The target is a DUF4325 domain-containing protein from Pseudomonadota.

Target sequence: MAVQKVLNIAKDFSRYPAGRVVTDGPYSGQGFREEFLVPAMEAGEKFTIDLDGTRGYGSSFLEEAFGGLVREGYSSEKILSLLTFQTNDESLIIEIREYIKDA

Starting binder: MTLEELLERMREYREQIQETLRRMAEHRHHHHHHHHHDDDDEEELIQMLFFYINLLRDAYDEYRREFLRQ

Backbone model:
């Protein structure tokens, strides 16, 4: 029986994710990357990232969280093979994929 | 995003900051005898304030970059 892992940002991190680095506040893109995404990459298991339920996302948050994974040394192909996104706002998926590919 | 769209987003975020600040001020004025919601409400308002401040900062940074390209 396969157990699919889901990371819900609103429930597991913050309903108000904002800022790029940890000095911008307690729920920054750097903070999310370090607490959740890096451990997920190291585990090598597939995760669904549920983006719904927050008040929204700033570009600096998304770029640091996901583009930051590439800067940490994970290939864009590996990241996209492990992370799947669920959201009612498909423009977020496009934006995140661009940050991963362009970082 | 166009400069006009960025200006509209900045206006929206500024309005949300002002509303959050108004709610924080009202929260303090009603804080005499009832503490059962005070910590949760104030913490959420602080999170919302950080949220909109950082969104405004992002929009301002993008506006400056786009403006300087022209």
């Amino acid at each position: 029986m396969a157990v699919q892992k889901v990371l819900n940002i609103a429930k597991d991190f913050s309903r108000y994710p904002a800022g790029r680095v940890v000095t911008d506040g307690p729920y920054s893109g750097q903070g999310f990357r370090e607490e959740f995404l890096v451990p997920a990459m190291e585990a090598g298991e597939k995760f669904t990232i549920d983006l719904d339920g927050t008040r929204g996302y700033g570009s600096s948050f998304l770029e640091e969280a996901f583009g930051g994974l590439v800067r940490e040394g994970y290939s864009s192909e590996k990241i996209l093979s492990l992370l799947t996104f669920q959201t009612n706002d498909e423009s977020l998926i496009i934006e995140i994929r661009e940050y991963i590919k362009d970082a | 995003m166009t400069l006009e769209e960025l200006l509209e987003r900045m206006r929206e975020y500024r309005e949300q900051i002002q509303e959050t600040l108004r709610r924080m001020a009202e929260h303090r004025h009603h804080h005499h005898h009832h503490h059962h919601h005070d910590d949760d409400d104030e913490e959420e308002l602080i999170q919302m304030l950080f949220f909109y401040i950082n969104l405004l900062r992002d929009a301002y940074d993008e506006y400056r970059r786009e403006f300087l390209r022209q």

Nothing here was measured: every structure and every effect on binding is a model's prediction.

Trial 1 puts Glu44Asp/Phe51Ile/Tyr52Arg/Asn54Arg into the binder's second helix; relative to the starting design, predicted binding deteriorates sharply. No reliable pose emerges. Originally, Glu44 forms a salt bridge with target Arg15, Phe51 rests on target Tyr16, Ala18, Arg55 and Gly56, and Tyr52 hydrogen-bonds to that same Arg55. An arginine at 52 may repel this partner.

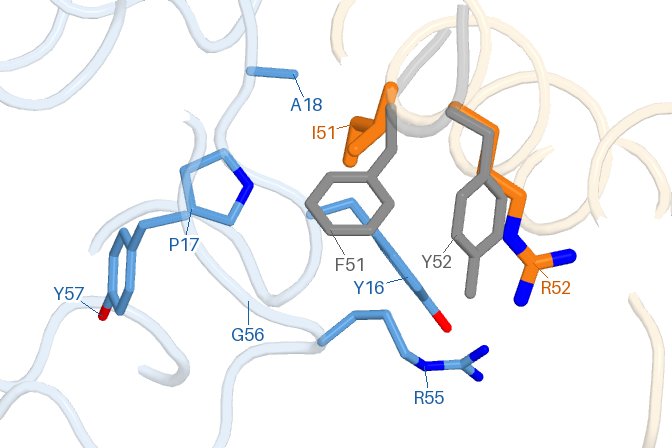
Phe51Ile/Tyr52Arg laid onto the earlier pose near target Tyr16 and Arg55, with old side chains gray, new ones orange and target residues blue. Throughout, dashed lines are the polar contacts of just the one model drawn; only those that persist from model to model count as bonds in the text.

Once Met48Leu/Phe50Tyr/Asn54His is introduced in trial 2, the binder is expected to bind much more loosely. Its placement becomes uncertain. In the current lead, Met48 leans on target Tyr16, while Asn54 fits against target Ala18 and Gly19 and hydrogen-bonds to the backbone of target Asp24. A histidine ring may be too bulky there.

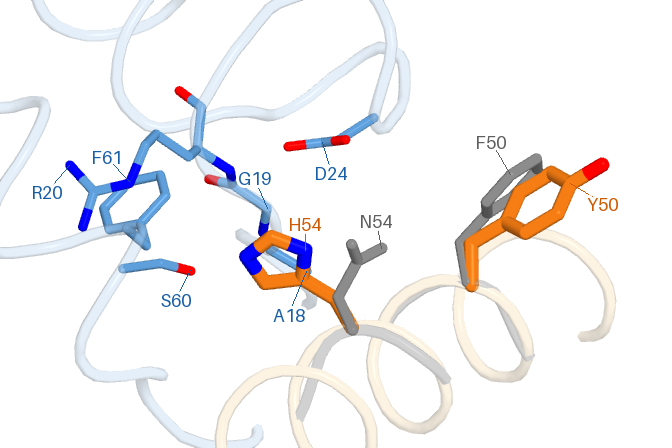
Asn54His/Phe50Tyr overlaid on the earlier pose beside target Ala18, Gly19 and Asp24.

With Glu44Thr/Tyr52Ile/Leu55Gln/Asp58Phe in place, the trial 3 binder is predicted to bind far worse. The model cannot dock it convincingly. Binder Asp58 normally hydrogen-bonds to the backbone of target Ser59 and Ser60 and to the Ser60 side chain. Phenylalanine cannot accept these bonds, and threonine at 44 lacks the charge to pair with target Arg15.

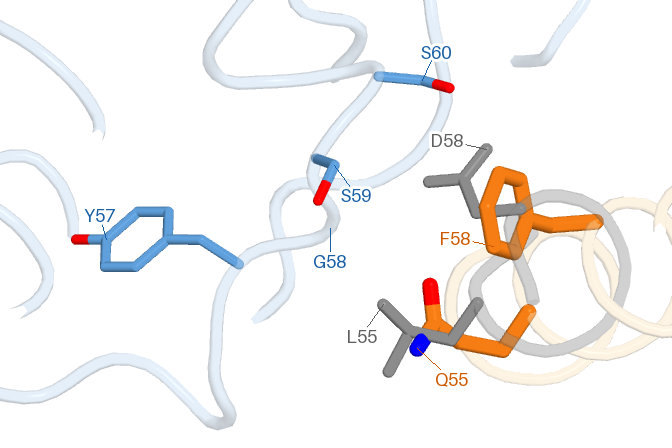
Asp58Phe/Leu55Gln near target Tyr57, Gly58, Ser59 and Ser60.

Trial 4 tests Glu44Arg/Gln47Asn/Phe51Gly/Asn54Gln; against the current lead, computed binding falls steeply. There is no dependable pose. Glycine removes the central ring at binder position 51, arginine puts a like charge near target Arg15, and asparagine shortens a side chain that lay against target Tyr16 and Tyr27. Any of these could contribute.

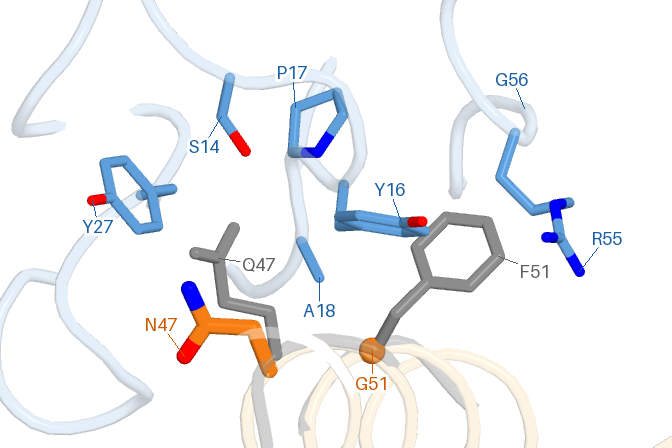
Phe51Gly/Gln47Asn superimposed on the earlier pose near target Tyr16, Ala18 and Tyr27.

After Glu44Leu/Phe51Met/Leu55Phe/Arg57Met in trial 5, the binder is predicted to bind more loosely. The pose shifts. Binder Phe55 covers target Gly56, Tyr57 and Gly58, where leucine made only glancing contact, and Met51 keeps most of the old ring's partners. However, the salt bridges from binder 44 to target Arg15 and binder 57 to target Asp24 disappear. The added packing apparently does not compensate.

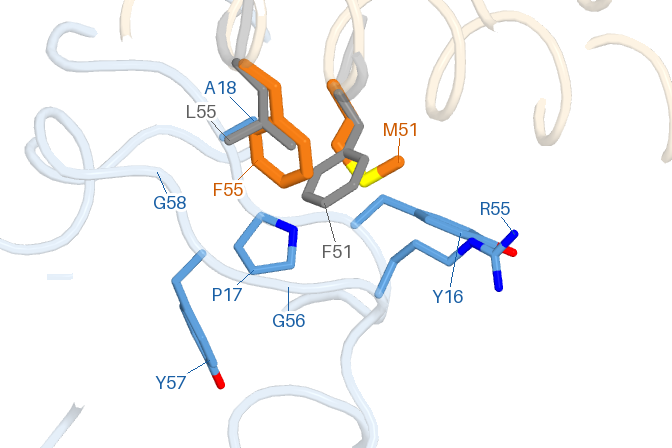
Phe51Met/Leu55Phe beside target Tyr16, Gly56, Tyr57 and Gly58.

Carrying Glu44Ser/Asn54Pro/Leu55Tyr, the trial 6 binder is expected to bind far worse. It finds no convincing position on the target. Proline lacks the backbone hydrogen a helix needs, so it may distort the binding helix while also removing Asn54's bond to target Asp24. Serine gives up the charge pairing with target Arg15.

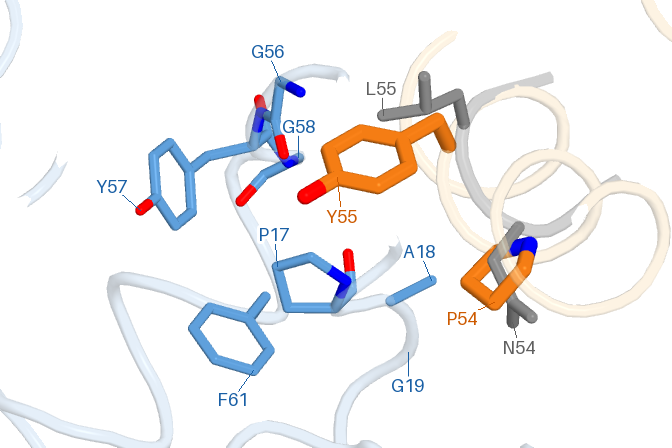
Leu55Tyr/Asn54Pro laid onto the earlier pose near target Ala18, Gly19 and Tyr57.

Trial 7 introduces Gln47Glu/Phe51Gln/Leu55Met/Asp58Asn; relative to the current lead, modelled binding weakens greatly. The complex cannot be placed reliably. Glutamine offers a polar amide where Phe51 laid a flat, hydrophobic face on target Tyr16 and Ala18. Asparagine keeps Asp58's shape but loses its charge, probably weakening the bonds to target Ser59 and Ser60.

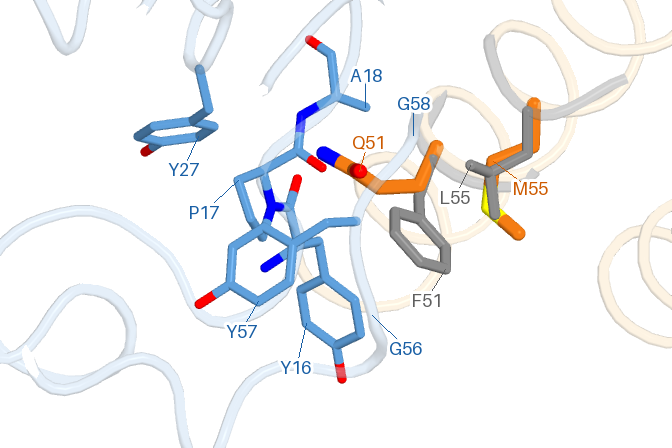
Phe51Gln/Leu55Met overlaid on the earlier pose near target Tyr16, Ala18 and Tyr57.

Once Arg14Glu/Glu42Met/Tyr52Phe/Tyr63Leu is made in trial 8, the binder is predicted to bind more tightly. This variant becomes the current lead. Of the mutated positions, only 52 contacts the target, trading a hydrogen bond to target Arg55 for packing against it. An aromatic ring suits arginine's long chain and flat charged end, though the other mutations may contribute indirectly.

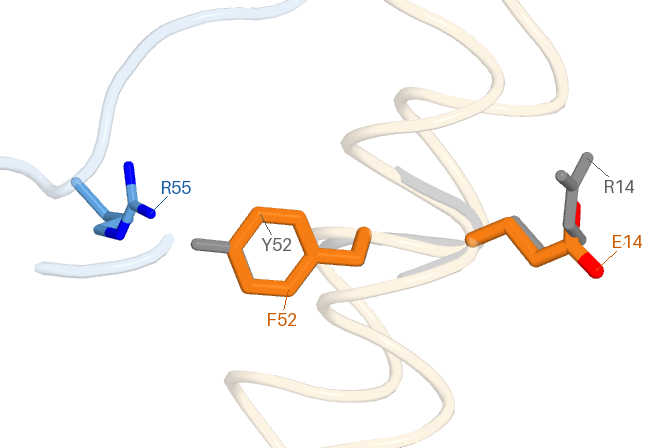
Tyr52Phe/Arg14Glu with target Arg55.

With Gln47Glu/Leu55Arg/Arg57Lys/Asp58Gln, the trial 9 binder is expected to bind much worse. No trustworthy pose results. Glutamine is longer than Asp58 and uncharged, so it may fit target Ser59 and Ser60 poorly. Lysine preserves Arg57's charge but not its geometry toward target Asp24, while binder positions 47 and 55 bring new charges near target tyrosines.

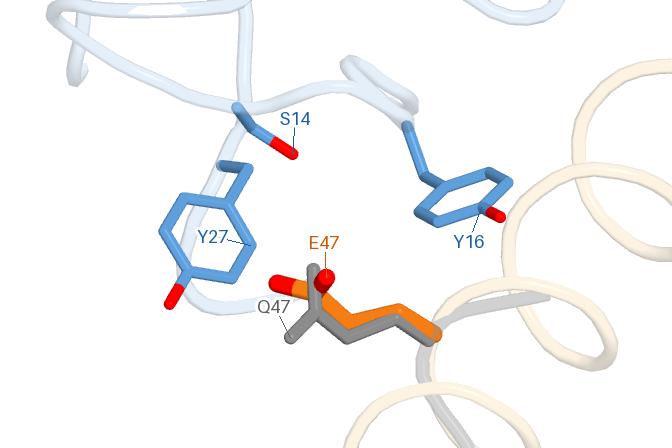
Gln47Glu superimposed on the earlier pose beside target Ser14, Tyr16 and Tyr27.

Trial 10 makes Gln16Glu/Leu21Lys/His37Glu/Phe50Tyr; compared with the current lead, predicted binding improves. All four mutations are carried forward. On the binder's first helix, Glu16 turns a glancing contact with target Arg55 into a salt bridge. Tyr50 spreads across target Asp24, Gly25 and Pro26, where phenylalanine had settled only on Pro26, and binder Asn54 regains its backbone bond to Asp24.

Binder positions 21 and 37 make no lasting contact. Phe50Tyr also appeared in trial 2, so that loss probably came from its companions.

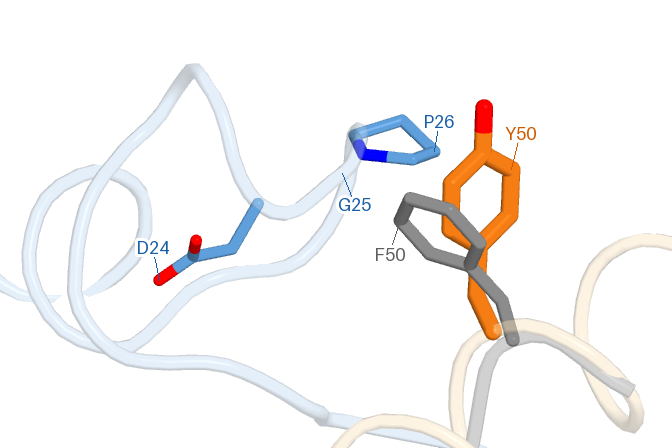
Phe50Tyr against target Asp24, Gly25 and Pro26.

After Tyr50Phe/Phe52Tyr/Leu55Lys/Leu68Ile in trial 11, the binder is expected to bind far more loosely. The model settles on no clear pose. The reversions at 50 and 52 restore residues that docked in the starting design, and Leu68 lies away from the interface. Suspicion therefore falls on Lys55, which brings a charge to the uncharged patch at target Tyr57 and Gly58.

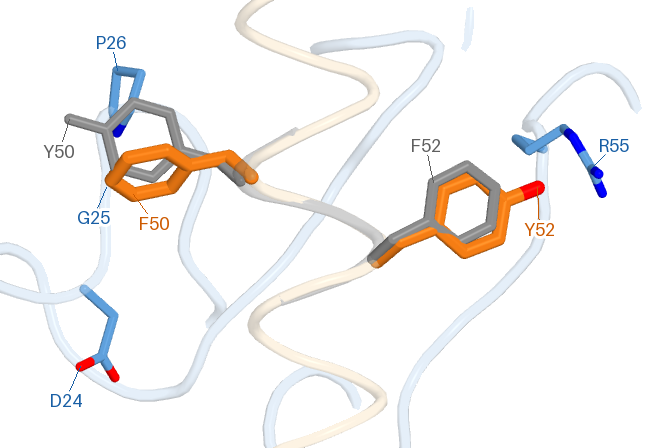
Phe52Tyr/Tyr50Phe laid onto the earlier pose near target Asp24, Pro26 and Arg55.

With Glu16Gln/Phe51Glu/Phe52Tyr/Leu55Trp in place, the trial 12 binder is predicted to bind far worse. Its docking is unresolved. The binder surrenders Glu16's salt bridge to target Arg55 and would have to bury a carboxylate where Phe51 met target Tyr16 and Ala18. Tryptophan may also crowd the space that Leu55 occupied.

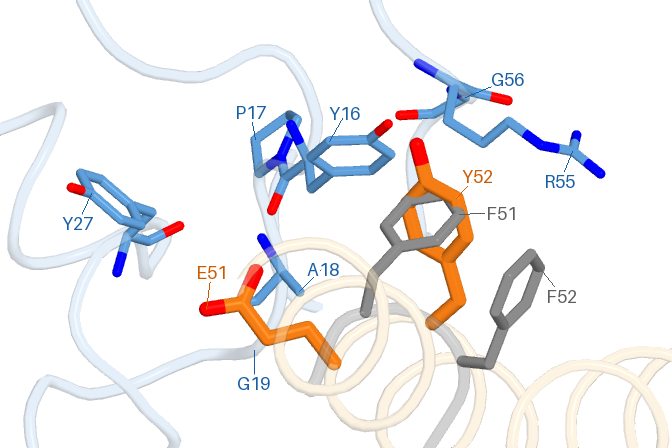
Phe51Glu/Phe52Tyr overlaid on the earlier pose near target Tyr16, Ala18 and Arg55.

Trial 13 tests Lys21Leu/Phe51Tyr/Phe52Tyr/Arg69Asn; relative to the current lead, computed binding deteriorates sharply. Binder Tyr51 keeps the old packing and adds hydrogen bonds to the backbone of target Arg55 and Gly56, while Tyr52 hydrogen-bonds to Arg55 instead of packing against it.

Elsewhere, binder Glu16 loses its salt bridge, Gln47 loses a hydrogen bond to target Ser14, and Tyr50 leaves target Asp24. Accommodating the new hydroxyls may disturb these contacts, so a local gain need not help the whole interface.

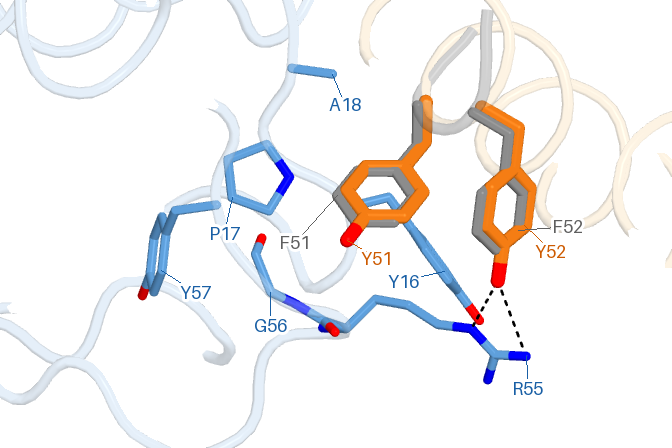
Phe51Tyr/Phe52Tyr beside target Tyr16, Arg55 and Gly56.

Once Met48Asp/Tyr50Lys/Phe51Leu is introduced in trial 14, the binder is predicted to bind much more loosely. No credible pose remains. Aspartate replaces Met48's hydrophobic contact with target Tyr16 with a charge, and the rings covering target Tyr16 and Pro26 both vanish. Leucine is hydrophobic too, but may not match Phe51's broad face.

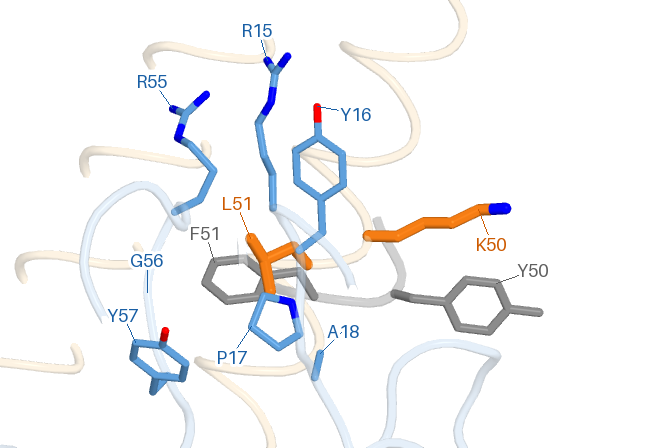
Phe51Leu/Tyr50Lys near target Tyr16, Ala18 and Arg55.

Carrying Glu16Ser/Glu43Lys/Arg57Asn, the trial 15 binder is predicted to bind worse. None of the new residues holds a contact. The salt bridges to target Arg55 and Asp24 are gone, as is a faint touch on target Tyr27, and binder Tyr50 slips off target Asp24 and Gly25. As in trial 5, the binder still docks, suggesting that these charge pairs reinforce an interface built on packing.

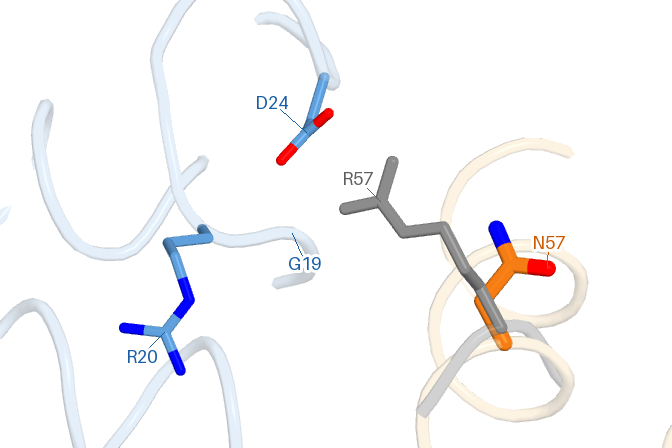
Arg57Asn near target Gly19, Arg20 and Asp24.

Trial 16 introduces Glu8Gln/Ile46Thr/Leu55Met; against the current lead, predicted binding improves. These mutations are kept. Binder Met55 settles onto target Tyr57 and Gly58, which leucine only brushed, while positions 8 and 46 stay out of contact. Methionine's longer, flexible chain is a reasonable explanation, although it is never tested alone and did not rescue trial 7.

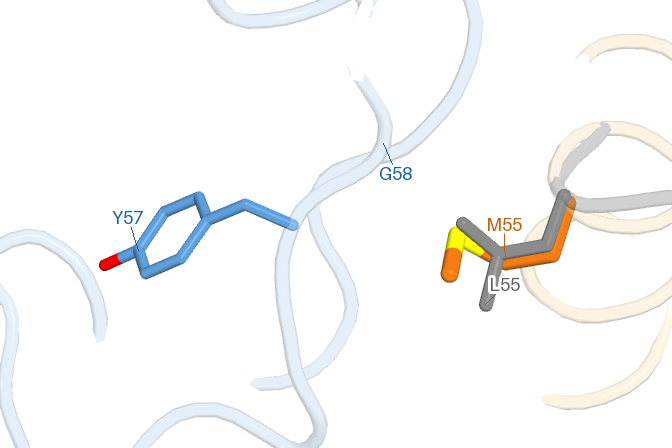
Leu55Met against target Tyr57 and Gly58.

The best design overall combines the mutations of trials 8, 10 and 16. It has a confidently modelled interface and is predicted to bind far better than the start.

Final binder: MTLEELLQRMREYEEEIQETKRRMAEHRHHHHHHHHEDDDDMEELTQMLYFFINMLRDAYDELRREFLRQ

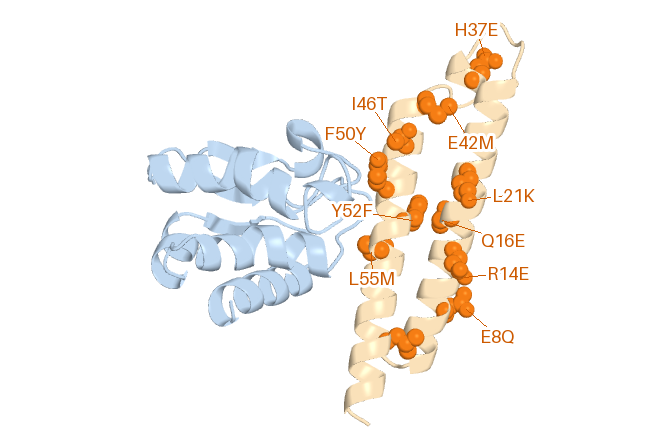
The whole final complex, with the target pale blue, the binder pale orange and side chains that differ from the start as orange spheres.

For this target, the predictions favor a helix that lays aromatic and hydrophobic side chains across its loops. Binder Phe51 sits at the center, with Met48 and Gln47 helping to cover target Tyr16. Around it, the preferred residues are tyrosine at 50 for target Asp24 to Pro26, phenylalanine at 52 for target Arg55, and flexible methionine at 55 for target Tyr57 and Gly58.

The predictions also favor complementary charges: binder Glu16 with target Arg55, binder Glu44 with target Arg15, and binder Arg57 with target Asp24. Short polar side chains suit the exposed backbone, with binder Asn54 at target Asp24 and binder Asp58 at target Ser59 and Ser60.

Since mutations always came in groups, individual preferences remain inferences. With that caution, the predictions argue against replacing Phe51, even with tyrosine, putting charges at binder 48 or 55, placing proline in the binding helix, enlarging or neutralizing Asp58, enlarging Asn54, or giving up salt bridges for extra packing.